Scientist: The target is a YrrS family protein from the Bacillus cereus group.

Target sequence: QEKGSQTNPSWKPIGTEQGAKPEMKFKEGTVDWSEMKKAISYAVDVPESQLIFDFIGNNGNNKAYGNVRDKQSNKKYKVNIDWVENQGWKPASVQVVK

Starting minibinder: LNLEGVDYKDERQVRRAQREILRETDLEGVVRQLRIVFKRAGLSDQDYNNHKDNLDNIEVYVKKAIALDDQAAKDEIREKFVVMIGDFARLLQ

Structure prediction before any mutation:
Amino acid sequence: QEKGSQTNPSWKPIGTEQGAKPEMKFKEGTVDWSEMKKAISYAVDVPESQLIFDFIGNNGNNKAYGNVRDKQSNKKYKVNIDWVENQGWKPASVQVVK
Amino acid sequence: LNLEGVDYKDERQVRRAQREILRETDLEGVVRQLRIVFKRAGLSDQDYNNHKDNLDNIEVYVKKAIALDDQAAKDEIREKFVVMIGDFARLLQ
């Protein structure tokens, strides 16, 4: 268990337009990118417009992560998200980073 | 600005590069230099693809900020480069 990492048993998958598996496209303008940003925003409970997405990357099969900053608080987060078949990305953990 | 000449294992050189990026006007030049840096670094395929894809996305923002002459967006992009270089340096440790 990572130091400062938080989980929330109430997290649900955010839904998806894709299907059983994500295409894992890390390109601006794709459905994948849009859905990953939505899941990360949900995980940290900060609207997308108030986040800076510094990095979103592949974290293994059907796994991704994001490094984001809150524009108002200047807080930094590392968010892990896992794919749920036919249901989309589900937050797996949030870590506040320095 | 010479990002290709930085020793990313030397924290002082990385911090100097980060300060120089914050005043850099040629943001497309920063993208071009970072592509070379990431390509030569010997990263795993996953790490390389992650860096390449994130840099490609930043390049979209760079072109948009230039086209709109959006100074706030340019400053945000400079901060993205600073964070990316710092994270890249830590990956190499």

All structures and binding outcomes here are computed, not measured.

What happens with binder substitutions N54->L in helix 3 and E76->Q in helix 4?

Colleague: Predicted binding is much weaker, and no reliable pose emerges. N54 rests against target F55 and hydrogen-bonds to the target's I56 backbone, while E76 only grazes target I52. Leucine's side chain cannot make that bond, a plausible cause, though the substitutions are not separated.

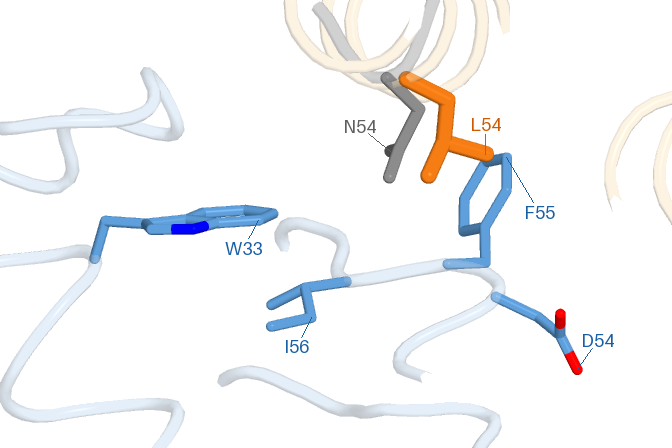
N54->L overlaid on the parent pose near target W33, D54, F55 and I56, with the old side chain gray, the new orange and target residues blue. Only one of the repeated predictions is pictured each time, with dashes for its possible hydrogen bonds; some don't hold up in repeat predictions, and the text doesn't count them.

Scientist: And Q46->N with Y61->W, both in helix 3?

Colleague: This candidate ranks far better and becomes the parent sequence. N46 largely gives up glutamine's contact with target N58, and W61 keeps tyrosine's hydrogen bond to target E28. Binder N50 and D53 gain bonds to the target backbone at I56 and F26, respectively, so the helix may sit more favorably.

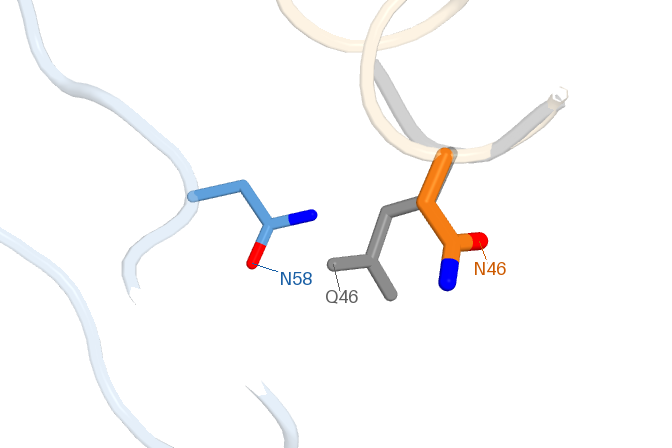
Q46->N beside target N58, with the old binder overlaid on the new pose.

Scientist: What about E79->T and V83->L in helix 4?

Colleague: They are expected to reduce affinity and are dropped. Threonine loses glutamate's salt bridge to target K76, and leucine leans on target R69 instead of valine's partners, D54 and N67. The newly gained backbone bonds also disappear, perhaps because the bulkier leucine shifts the binder.

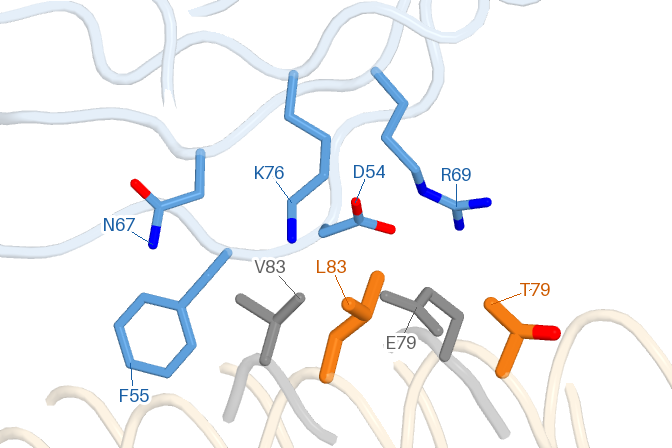
V83->L and E79->T near target D54, F55, N67, R69 and K76.

Scientist: How do R35->Y in helix 2 and W61->K fare?

Colleague: Predicted binding is improved, and both enter the parent sequence. Position 35 has no lasting target contact either way. Lysine replaces a hydrogen bond to target E28 with a salt bridge. Opposite charges may help, but that bridge is not consistent across predictions.

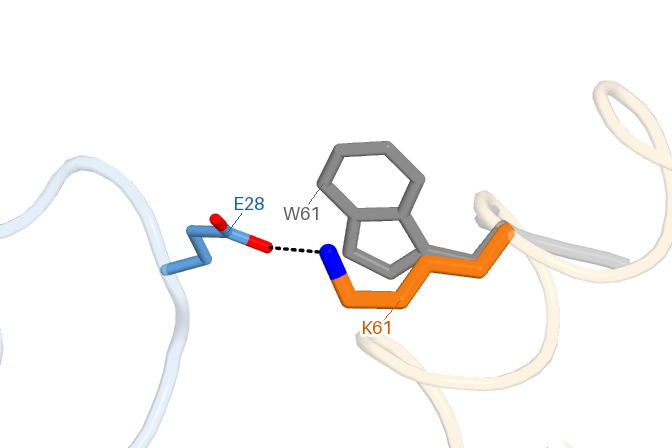
W61->K beside target E28.

Scientist: Next, N46->I and H51->F in helix 3?

Colleague: The pair is superior by the score and is carried forward. Isoleucine nestles against target M24 and N58, where asparagine hardly reached N58. Phenylalanine, like histidine, lies against target F55, and its less polar ring may suit that aromatic neighbor better.

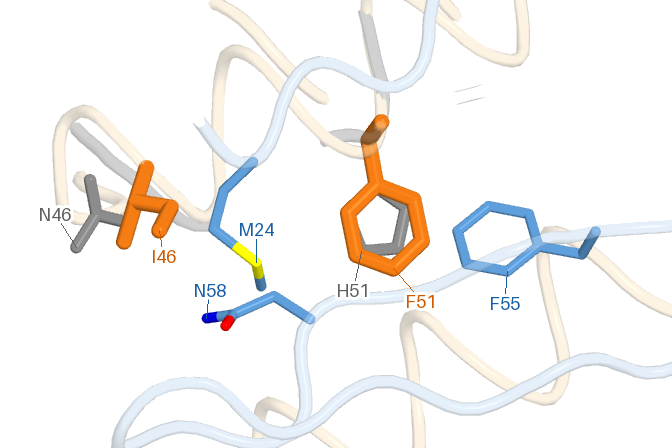
N46->I and H51->F with target M24, F55 and N58.

Scientist: What of T25->K, in a binder loop, with I46->Q?

Colleague: Predicted binding is essentially unchanged, so the parent sequence stays. Position 25 makes no sustained target contact. Glutamine gives up target M24 but hydrogen-bonds to N58, possibly an even trade.

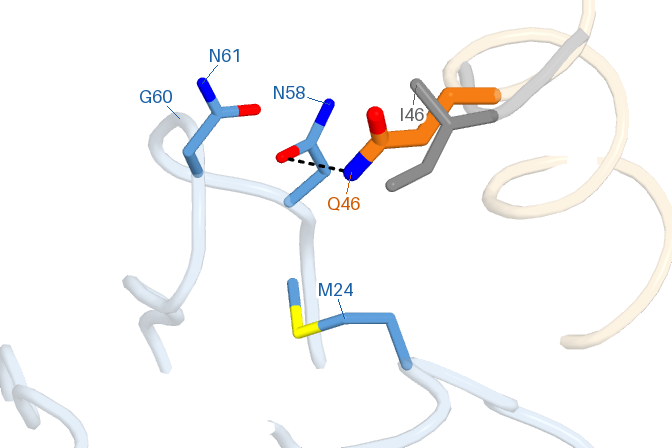
I46->Q near target M24, N58, G60 and N61.

Scientist: And K61->P with D87->Q in helix 4?

Colleague: That ranks far worse. Q87 preserves aspartate's contacts with target F55, Y65 and N67, while P61 loses lysine's marginal contact with target E28. Proline may distort helix 3, since binder I46, D47 and N50 lose contacts with target M24, N58 and F26, respectively.

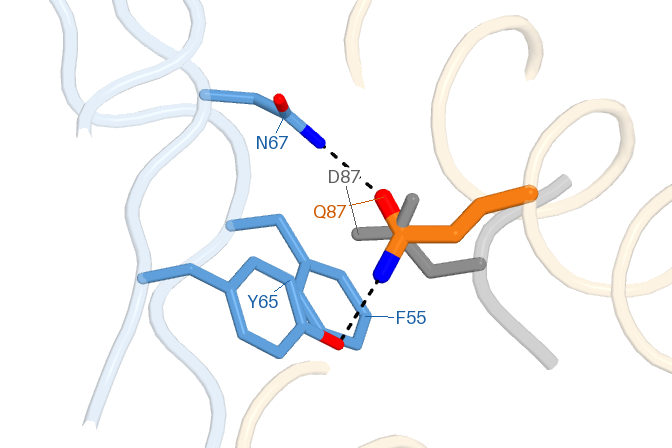
D87->Q with target F55, Y65 and N67.

Scientist: What follows from F51->H and D87->P?

Colleague: Predicted binding is sharply reduced. Histidine still meets target F55, but proline loses aspartate's hydrogen bonds to target Y65 and N67, and the same helix 3 contacts vanish. Earlier parents carry H51, so proline disrupting helix 4 seems the likelier cause.

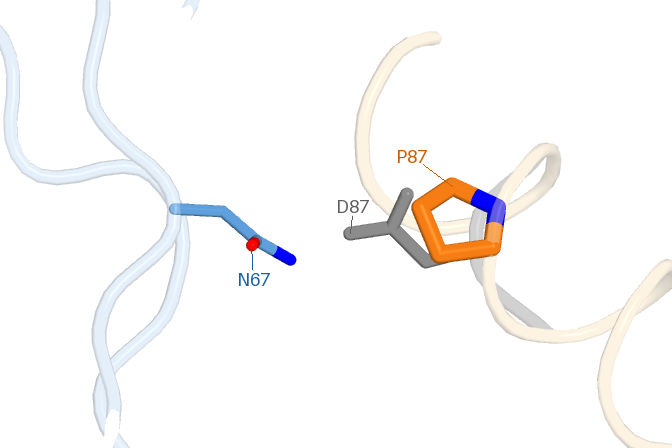
D87->P beside target N67, with the old binder overlaid on the new pose.

Scientist: How about I46->Q with D87->N?

Colleague: The candidate ranks about level and is not adopted. Q46 again swaps target M24 for a bond to N58. N87 still touches target Y65 and bonds to N67, though it loses F55 and the Y65 bond. A negative charge here appears dispensable.

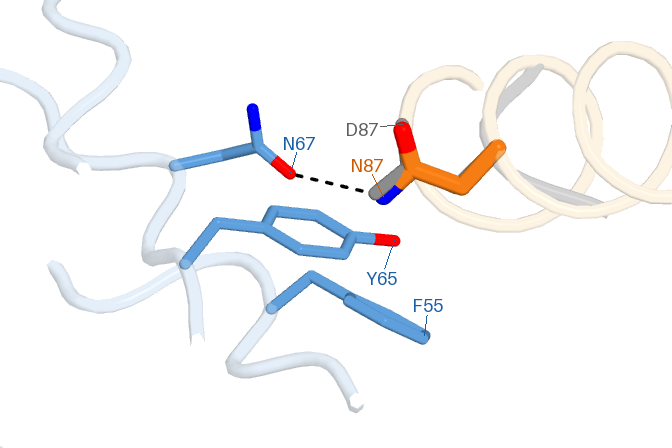
D87->N with target F55, Y65 and N67.

Scientist: And N54->F with D87->E?

Colleague: These are expected to reduce affinity greatly. Phenylalanine presses against target D54 and F55 but forfeits the I56 backbone bond, and other helix 3 contacts go too. E87 retains target F55 and N67 but loses Y65. Added bulk at 54 may be a poor substitute for a hydrogen bond.

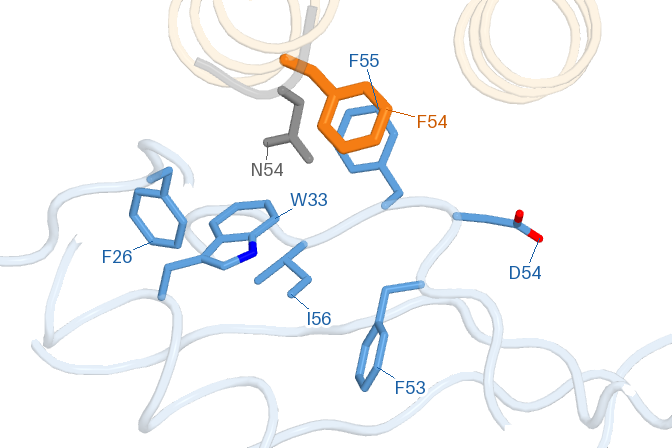
N54->F among target F26, W33, F53, D54, F55 and I56.

Scientist: What do E76->W and V83->K do?

Colleague: They are far inferior by the score, leaving no dependable pose. In the parent, E76 contacts target I52 and R69, and V83 fits against target D54 and N67. Both replacements are larger and might crowd this strand surface, but without a pose that is speculation.

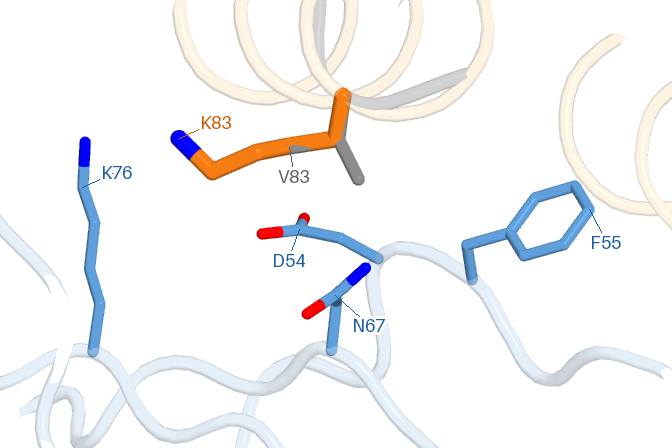
V83->K overlaid on the parent pose near target D54, F55, N67 and K76.

Scientist: Then D53->E in helix 3 with E79->Q?

Colleague: Predicted binding holds roughly steady, and the parent sequence remains. The longer E53 keeps the backbone bond to target F26 and the contact with K27. Q79 stays against target R69 without the K76 salt bridge, suggesting that bridge is not essential.

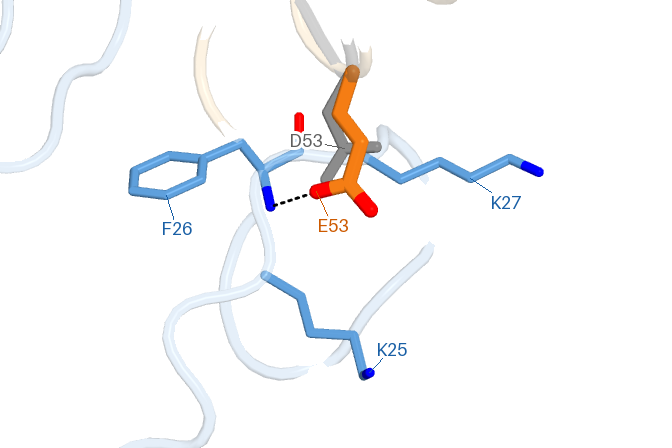
D53->E with target K25, F26 and K27.

Scientist: What about D47->E and N57->D in helix 3?

Colleague: Predicted binding is weaker. E47 loses aspartate's hydrogen bond to target N58. D57 keeps asparagine's backbone bond to target E28 but loses the one to F26, probably because it lacks the amide donor. It also brings negative charge close to E28.

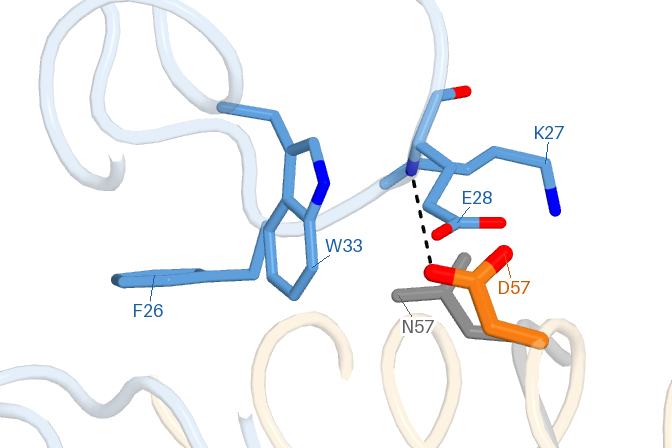
N57->D near target F26, K27, E28 and W33.

Scientist: And I46->V with D87->E?

Colleague: The ranking is about the same, so neither is kept. The shorter valine contacts target N58 but misses M24. E87 retains aspartate's contacts and adds a salt bridge to target K78, perhaps offset by binder R90 nearing that same lysine. Tolerance of E87 here points to N54->F as the earlier liability.

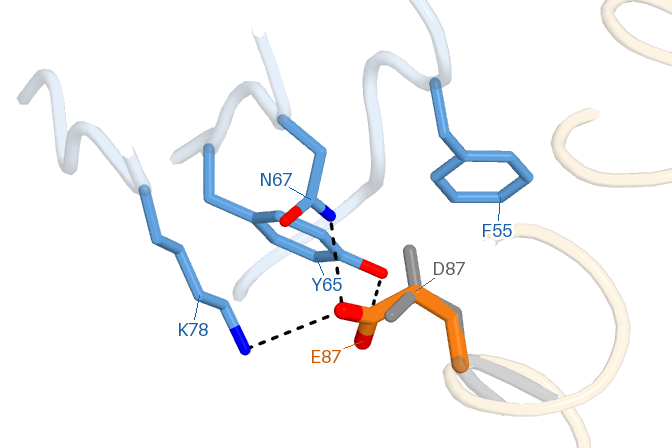
D87->E with target F55, Y65, N67 and K78.

Scientist: How do Q18->A in helix 1 and M84->A in helix 4 compare?

Colleague: They rank worse. Position 18 has no persistent target contact. A84 still touches target F55, but presumably covers less of the ring than methionine. Binder R19 also approaches target K76, a possible source of repulsion.

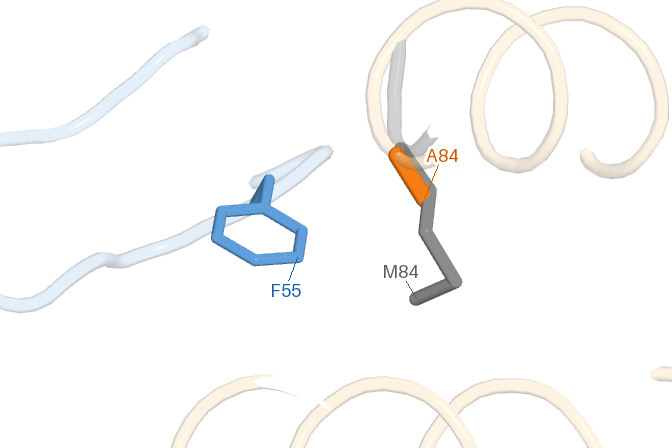
M84->A beside target F55.

Scientist: What happens with N54->M and N57->M?

Colleague: Predicted binding is drastically reduced, with no trustworthy pose. The asparagines bond to the target backbone, N54 at I56 and N57 at F26 and E28. Methionine has no amide to replace them, which probably removes important anchors.

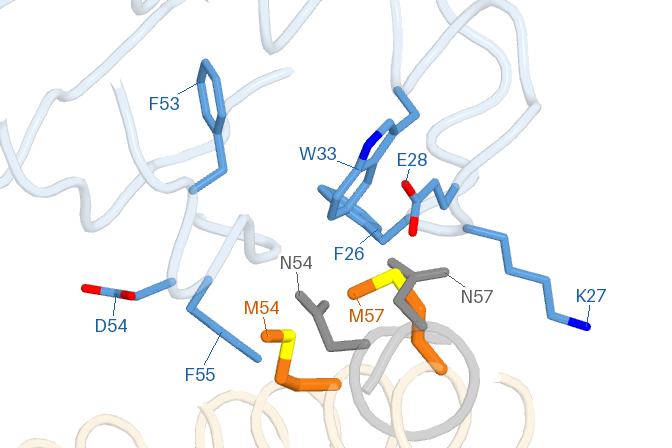
N54->M and N57->M near target F26, K27, E28, W33, F53, D54 and F55.

Scientist: And N57->Q with K61->A?

Colleague: The candidate is far inferior by the score. Q57 keeps the backbone bond to target F26, but leaves K27 and E28 and touches W33. Alanine loses lysine's faint E28 contact, and contacts earlier in helix 3 fade. Glutamine may be too long, though the alanine could contribute.

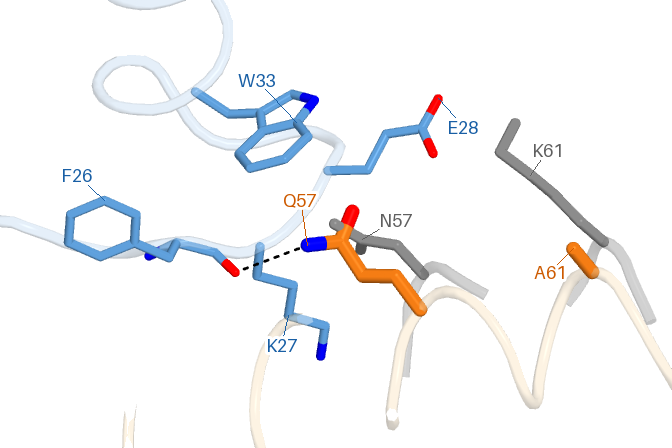
N57->Q and K61->A near target F26, K27, E28 and W33.

Scientist: Which design is best overall?

Colleague: The one carrying R35->Y, Q46->I, H51->F and Y61->K. It ranks far better than the start, with a confidently predicted interface.

Final sequence: LNLEGVDYKDERQVRRAQREILRETDLEGVVRQLYIVFKRAGLSDIDYNNFKDNLDNIEVKVKKAIALDDQAAKDEIREKFVVMIGDFARLLQ

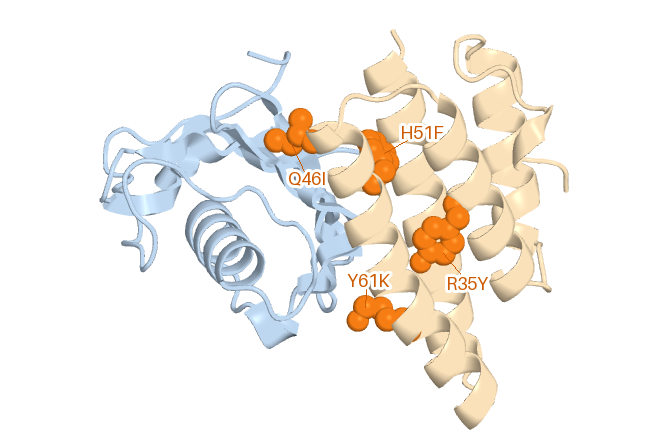
The final complex, with the target pale blue, the binder pale orange and side chains differing from the start as orange spheres.

Scientist: What does this target want from a binder?

Colleague: The predictions favor short polar side chains along helix 3 that hydrogen-bond to the target backbone: N50 to I56 and N58, N54 to I56, D53 to F26, and N57 to F26 and E28. They also favor hydrophobic cover for target F55 from binder F51 and M84, and a compact V83 against target D54 and N67. Binder D47 bonds to target N58, while K80 engages target F53 and D54, although K80 is never varied.

There is latitude for isoleucine, valine or glutamine at binder position 46, glutamate at 53, glutamine at 79, and aspartate, glutamate or asparagine at 87. With the caveat that substitutions come in pairs, the predictions argue against replacing binder N54 or N57, enlarging V83, trimming M84 to alanine, or putting proline in either interface helix.